The target is a sulfhydryl oxidase from Piroplasmida, or possibly one domain of it: MVWLFSYIKDAFKRCEDAACRDEHDPSLVASATGTTLPPTRSELGRAGWLYLHSLAANFPDNPTELDSLRVKAWCYSFAELYPCHICKDGLVEIYKRIPPVTDNRRQFLLWTHDLHNAVNRDLSYPVFNATYEDLLRKYGPGGNV

The starting design was a 75-residue minibinder: SLKKEMEDFYNERAPKVKDPELKAKFKAQYEKTQKWLEKYEDSEDEKDLKITEDLIQEILNILVLAFPDKFPELY

Predicted structure:
Amino acid sequence: MVWLFSYIKDAFKRCEDAACRDEHDPSLVASATGTTLPPTRSELGRAGWLYLHSLAANFPDNPTELDSLRVKAWCYSFAELYPCHICKDGLVEIYKRIPPVTDNRRQFLLWTHDLHNAVNRDLSYPVFNATYEDLLRKYGPGGNV
Amino acid sequence: SLKKEMEDFYNERAPKVKDPELKAKFKAQYEKTQKWLEKYEDSEDEKDLKITEDLIQEILNILVLAFPDKFPELY
């Protein structure tokens, strides 16, 4: 509980101090070397979550059986091919406890949220409790919620 | 004290919440939390500690929606 409030306070200090410029510093990377660095695990993770949540939020309300099968197969391939061996092993283990649910948009989107919380708990981050409507508002087609 | 730290945090951050619905939710949750902490912030009873944690968890849930850029790992 003190830890959770400390986490909250620290989130605002990090951003305030550096003016949130950690991803806007091309002079330290591009101009110094003339090349780009490979993505960090954090960058890869954020891109992965953005894609996964957006995929689910744009999944049909009433998918065909083929739609559901294809996206479920995609979820398993995504985990098995994830380009971080330690991360991949963690995802595969979580899938055993929380297998992808692709029956409709609501269940699939809520599953991606449950997956995200499970990964964060394993990484000792707090969980975040969102409703389906919150997730759809953030990741869904504009103006739907 | 936890109550005082929460008060300072709320006074600094609440004016920066732009969405009126989230602003109202933050205010309501802050007041509920402060009423609880006035009596129980020093309690070591496991039941009370859980209630304190749940109240702060709901503050986090509101803040992630209000300031998503501050919590890139969660949302």
């Amino acid at each position: 509980m003190v830890w959770l409030f400390s986490y909250i306070k620290d989130a605002f200090k990090r951003c305030e101090d550096a003016a949130c410029r950690d991803e806007h510093d091309p002079s330290l990377v591009a101009s110094a070397t003339g090349t780009t660095l490979p993505p960090t695990r954090s960058e890869l993770g954020r891109a992965g979550w953005l894609y996964l949540h957006s995929l689910a939020a744009n999944f049909p309300d009433n998918p065909t059986e083929l739609d559901s099968l294809r996206v479920k197969a995609w979820c398993y391939s995504f985990a098995e091919l994830y380009p971080c061996h330690i991360c991949k092993d963690g995802l595969v283990e979580i899938y055993k406890r929380i297998p992808p649910v692709t029956d409709n948009r609501r269940q699939f989107l809520l599953w991606t949220h449950d997956l995200h919380n499970a990964v964060n708990r394993d990484l000792s981050y707090p969980v975040f409790n969102a409703t389906y409507e919150d997730l759809l508002r953030k990741y869904g087609p504009g103006g739907n919620v | 004290s936890l109550k005082k730290e929460m008060e300072d945090f709320y006074n600094e951050r609440a004016p920066k919440v732009k969405d009126p619905e989230l602003k109202a939710k933050f205010k309501a949750q802050y007041e509920k939390t402060q009423k609880w902490l006035e009596k129980y912030e020093d309690s070591e009873d496991e039941k009370d500690l859980k209630i304190t944690e749940d109240l702060i968890q709901e503050i986090l849930n509101i803040l992630v929606l209000a300031f998503p850029d501050k919590f890139p790992e969660l949302y």

The site centred on a hydrophobic helical face of the target, formed by L4, F5, Y7, I8, A11 and F12, and a neighbouring loop running from Y125 to N129. Binder helix 1 lay against that face, while helices 3 and 4 reached both face and loop. Charged target residues, including K9, E16, R46 and D134, lined the rim.

Every structure and binding outcome here comes from computation, with no experiment behind it. Each mutant was built on, and compared with, the best design so far, called the incumbent.

## Mutant 1: L60F

Binder L60, in helix 3, sat against target I8 and P126. With L60F, the design ranked worse and could not be placed reliably on the target. The larger ring may have been hard to accommodate in this version of the binder.

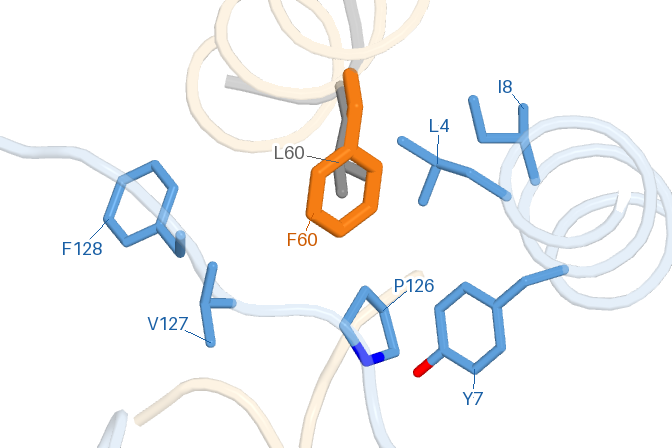
L60F near target I8, P126 and F128, with the old side chain gray, the new one orange and target residues blue. In every panel, a dashed line is a polar contact in that particular model; only those that persist from model to model count as bonds in the text.

## Mutant 2: R13Q, L60F

Here L60F was joined by R13Q in helix 1, where the arginine had touched target F12 and formed a salt bridge with E16. The pair ranked far worse, again with an uncertain binding mode. Losing the bridge may have compounded the cost of phenylalanine in this background.

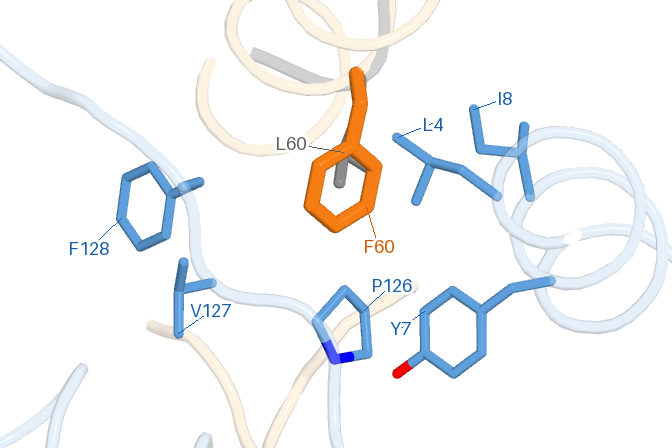
L60F among target L4, Y7, I8 and P126.

## Mutant 3: E12K

E12K reversed a charge in binder helix 1, at a position with no lasting target contact. The ranking was essentially unchanged, and the starting design remained the incumbent. The lysine did form a salt bridge with target E16, but exposed charge pairs compete with water, which may explain the lack of gain.

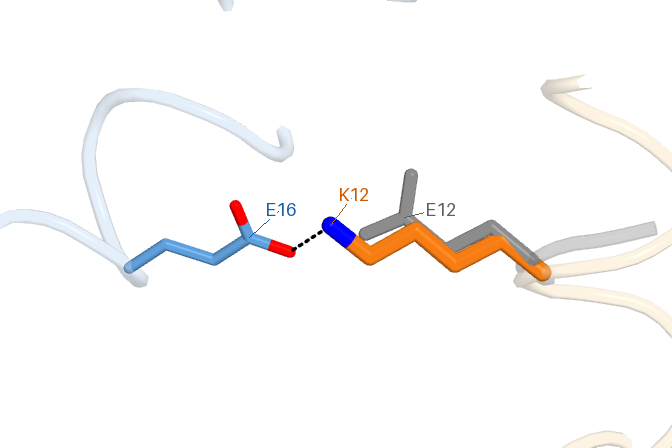
E12K beside target E16.

## Mutant 4: E7R

Binder E7, also in helix 1, had no regular partner on the target. E7R ranked about level with the incumbent and was not kept. Arginine found no partner either, so the position probably lay outside the interface.

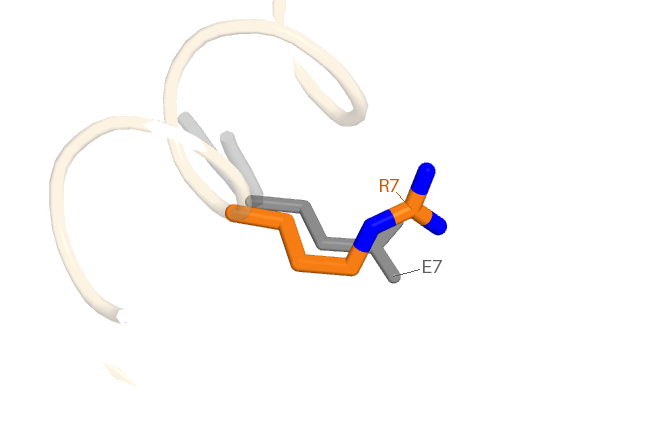
E7R, with no target residue close enough to draw.

## Mutant 5: L60E

L60E put an acid where leucine had met target I8 and P126. This mutant was expected to be a much weaker binder, and its placement was unreliable. Burying a carboxylate among nonpolar side chains is costly, a likely reason for the drop.

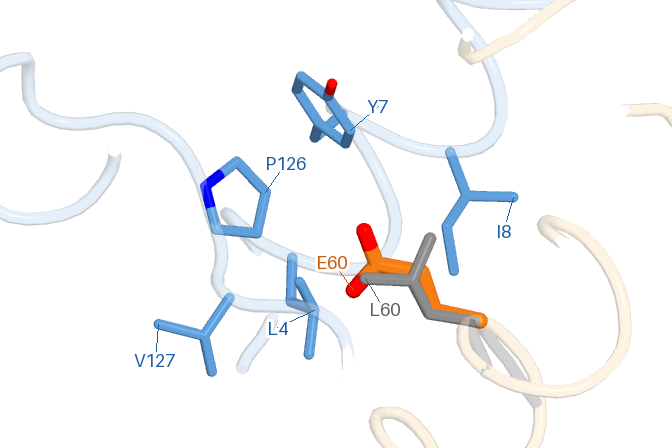
L60E laid onto the earlier design's pose, near target I8 and P126.

## Mutant 6: E53D, Q57V, N61I, P72M

Binder E53 had grazed target L4, and P72 had grazed R46. Q57 touched target L4 and hydrogen-bonded to the backbone of V127, while N61 bonded to the backbone of N129. Together, E53D, Q57V, N61I and P72M ranked far worse, leaving no trustworthy arrangement. Valine and isoleucine side chains cannot make those hydrogen bonds, though no single mutation can be blamed.

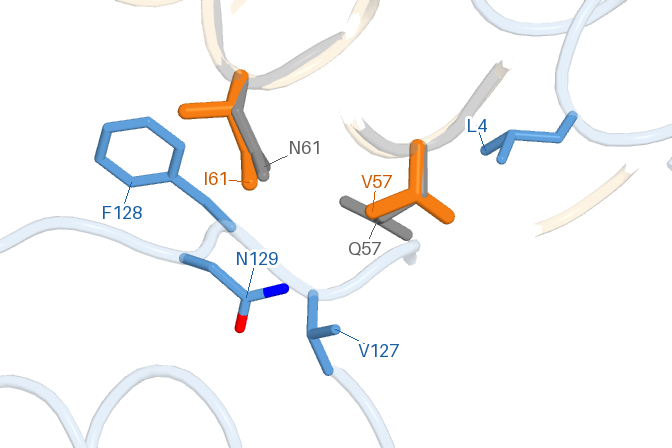
Q57V and N61I laid onto the earlier design's pose, beside target L4, V127 and N129.

## Mutant 7: N61V

N61V alone replaced the helix 3 asparagine that rested against target N129 and bonded to its backbone. It was predicted to destabilize the complex severely, and the binder's position became uncertain. Valine is similar in size but nonpolar, which suggests that the hydrogen bond mattered.

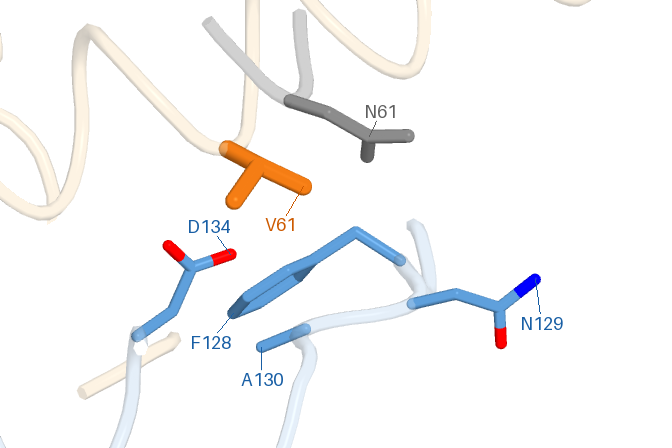
N61V beside target F128, N129 and D134.

## Mutant 8: R13Q, E44D, K70V, E73D

R13Q removed the arginine that met target F12 and E16, and E44D altered a binder loop away from the interface. In helix 4, K70V replaced a lysine lying against target F12 and C15, while E73D shortened an acid that touched Y125 and bonded through its backbone to H116 and N120.

The combination ranked better and became the incumbent. Q13 kept F12 but lost the E16 bridge, and D44 stayed out of contact. V70 added target A11, and D73 gained a salt bridge with R46. Better nonpolar packing and the new charge pair could both have helped, but their effects were not separated.

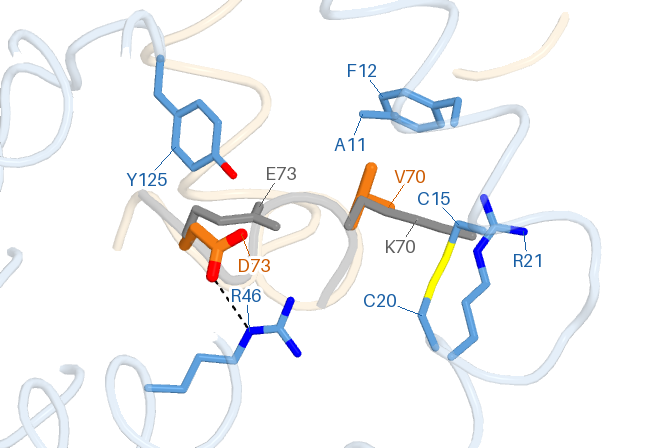
E73D and K70V near target A11, F12, C15, R46 and Y125.

## Mutant 9: E12R, F67I, D69Y, Y75L

Binder E12 sat near the like-charged target E16, F67 touched F12, and D69 had no steady contact. Y75 lay against target F128 and K138 and made hydrogen bonds with D134 and Y139. Combining E12R, F67I, D69Y and Y75L gave a far worse ranking and no dependable model of the complex. The loss of the interface rings at 67 and 75 is a plausible, untested cause.

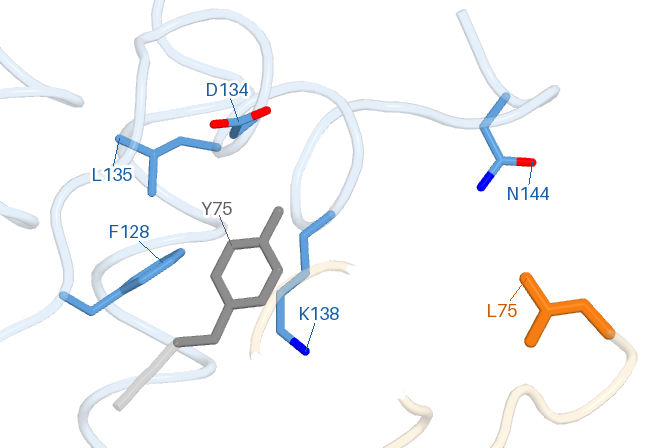
Y75L laid onto the earlier design's pose, near target F128, D134 and K138.

## Mutant 10: Q57E

Q57E turned an amide into an acid where the binder touched target L4 and bonded to the V127 backbone. A much weaker binder was predicted, with no clear docking position. Glutamate has nearly the same shape but cannot donate a hydrogen bond, so either the missing donor or the added charge was probably responsible.

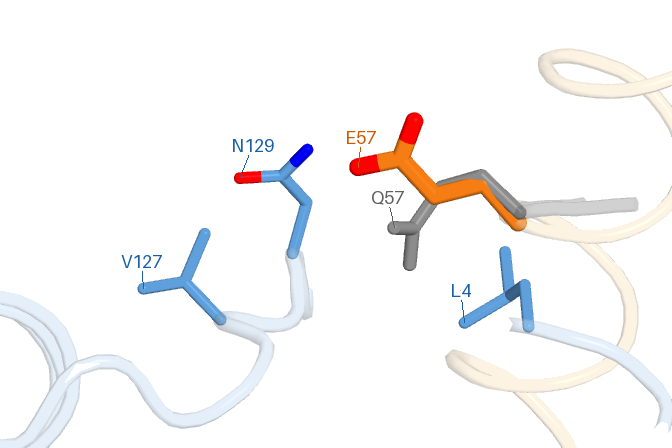
Q57E near target L4, V127 and N129.

## Mutant 11: L2M, E12K, T52V, L60F

This mutant combined L2M, at a contact with target F5; E12K, next to E16; T52V, at a slight contact with V2; and L60F, against I8 and P126. It ranked worse than the incumbent.

F60 reached target L4, Y7 and F128 as well as the leucine's partners, and K12 paired with E16. However, M2 only brushed V2 and F5, V52 lost touch, and binder D73 lost its bond to N120. These losses may have outweighed the gains.

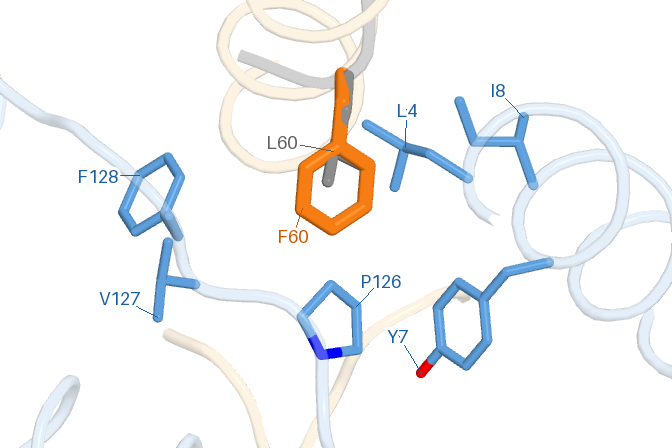
L60F surrounded by target L4, Y7, I8, P126 and F128.

## Mutant 12: M6G, L60V, L63Y, F71V

Binder M6 had covered target F5, L60 met I8 and P126, L63 met I8 and F12, and F71 lay across Y7, A11 and F12. The set of M6G, L60V, L63Y and F71V was predicted to destabilize the complex greatly, and no credible fit emerged. Most of these mutations shrank a hydrophobic side chain, probably leaving the target's helical face poorly covered.

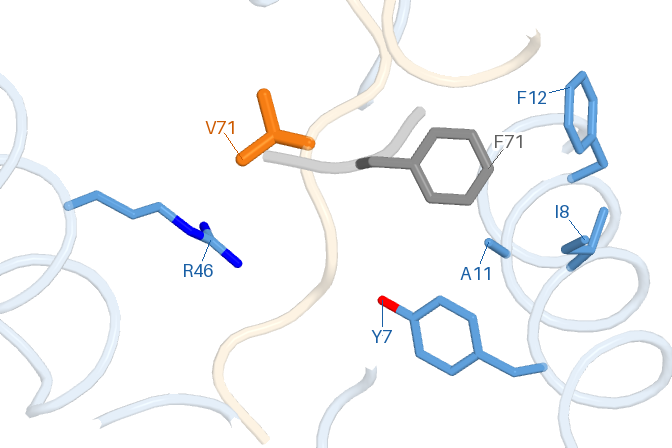
F71V laid onto the earlier design's pose, beside target Y7, A11 and F12.

## Mutant 13: V64G, L65Y

In helix 3, V64 and L65 both pressed against target F128, and L65 also touched D134. With V64G and L65Y, the design ranked far worse. Y65 kept F128 and bonded to the N129 backbone, but G64 merely skimmed P126, and binder Q57 lost both L4 and V127. Glycine removes packing and loosens helices, which may have disturbed the grip on the target loop.

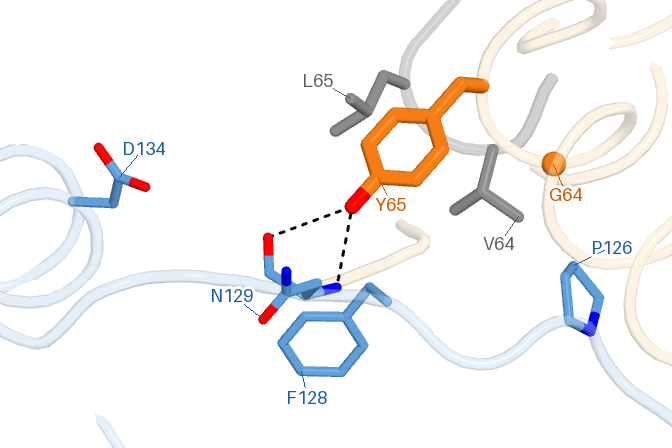
L65Y and V64G near target P126, F128 and N129.

## Mutant 14: P72Q

P72Q replaced a helix 4 proline that rested on target R46. The mutant was expected to be a stronger binder and took over as incumbent.

Q72 still touched R46, but its neighbours rearranged. Binder D73 gained a hydrogen bond to target S42 and left Y125, while the backbone bonds to H116 and N120 passed from D73 to L74. Removing proline's constraint may have let this segment settle more comfortably.

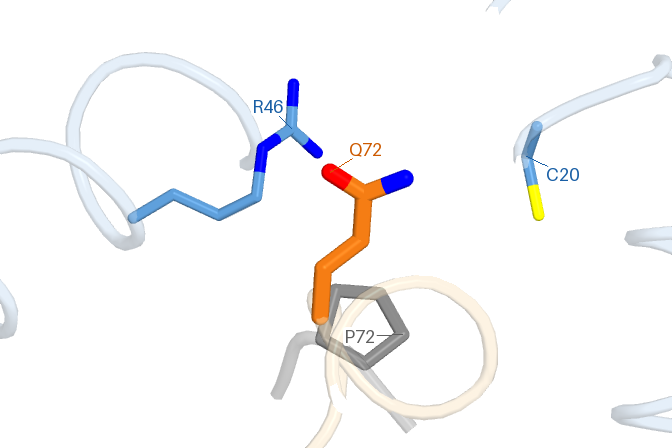
P72Q beside target C20 and R46.

## Mutant 15: L2Q

Binder L2 sat on target F5 at the start of helix 1. L2Q ranked far worse. The glutamine touched target M1 instead, and the binder shifted: Q72 and D73 met W49, L65 left F128, and D73 lost S42 and R46. Leucine on F5 seems to have anchored the whole arrangement.

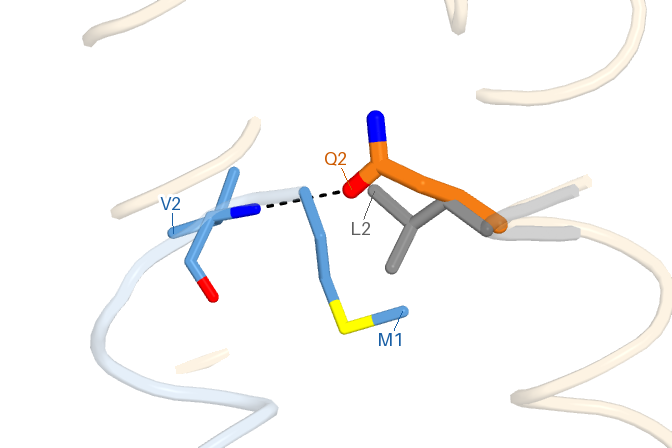
L2Q near target M1 and V2, with the old binder laid onto the new pose.

## Mutant 16: K25R, L60F

K25R changed a helix 2 lysine that scarcely reached target D134, and L60F again replaced the leucine against I8 and P126. The pair was predicted to stabilize the complex and was kept.

R25 formed a salt bridge with D134, and F60 spanned target L4, Y7, I8, P126 and F128. Binder E21 also settled against R137, N61 against F128, and L74 against Y125. Since earlier L60F mutants had ranked worse, the ring may have needed R25 or the altered helix 4. Alternatively, K25R, never tried alone, may have supplied the gain.

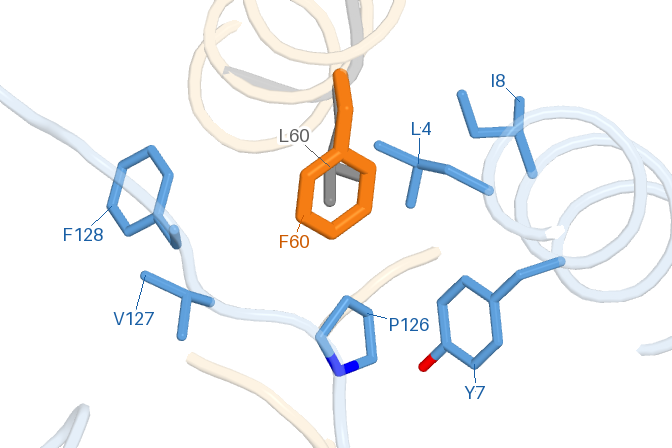
L60F amid target L4, Y7, I8, P126 and F128.

## What this target wants

The best design overall was mutant 16, carrying R13Q, K25R, E44D, L60F, K70V, P72Q and E73D: SLKKEMEDFYNEQAPKVKDPELKARFKAQYEKTQKWLEKYEDSDDEKDLKITEDLIQEIFNILVLAFPDVFQDLY

It ranked far better than the start, with a confidently predicted interface.

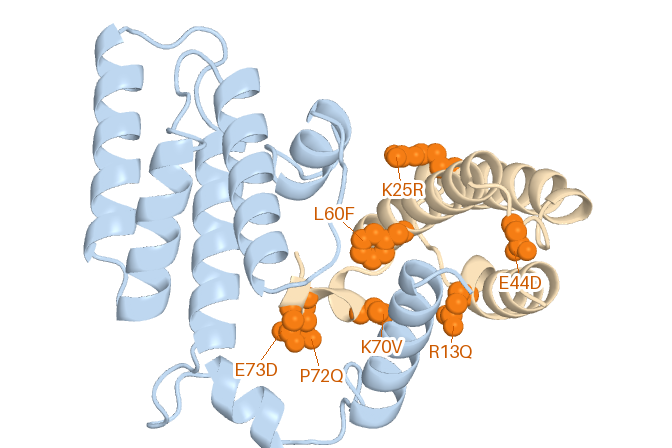
The final complex, with the target pale blue, the binder pale orange and side chains that differ from the start as orange spheres.

The predictions favor broad hydrophobic coverage of target F5, I8, F12 and F128, supplied by binder L2, M6, F9, L63, V64, L65, F67, V70 and F71, with Y75 tucked among H113, F128 and K138. Most of these were changed only in groups or not at all, so the evidence is clearest for L2. Position 60 needs a nonpolar side chain, with phenylalanine favored only in the final context.

Along the target loop, the predictions favor the amides Q57 and N61, which hydrogen-bond to its backbone. At the rim, they favor glutamine over proline at 72, and the best design paired R25 with target D134 and D73 with R46. Charge reversals at 7 and 12 made little difference on their own. The changes to avoid are an acid at 57 or 60, a polar residue at 2, a nonpolar one at 61 and, less certainly, smaller side chains across the hydrophobic face.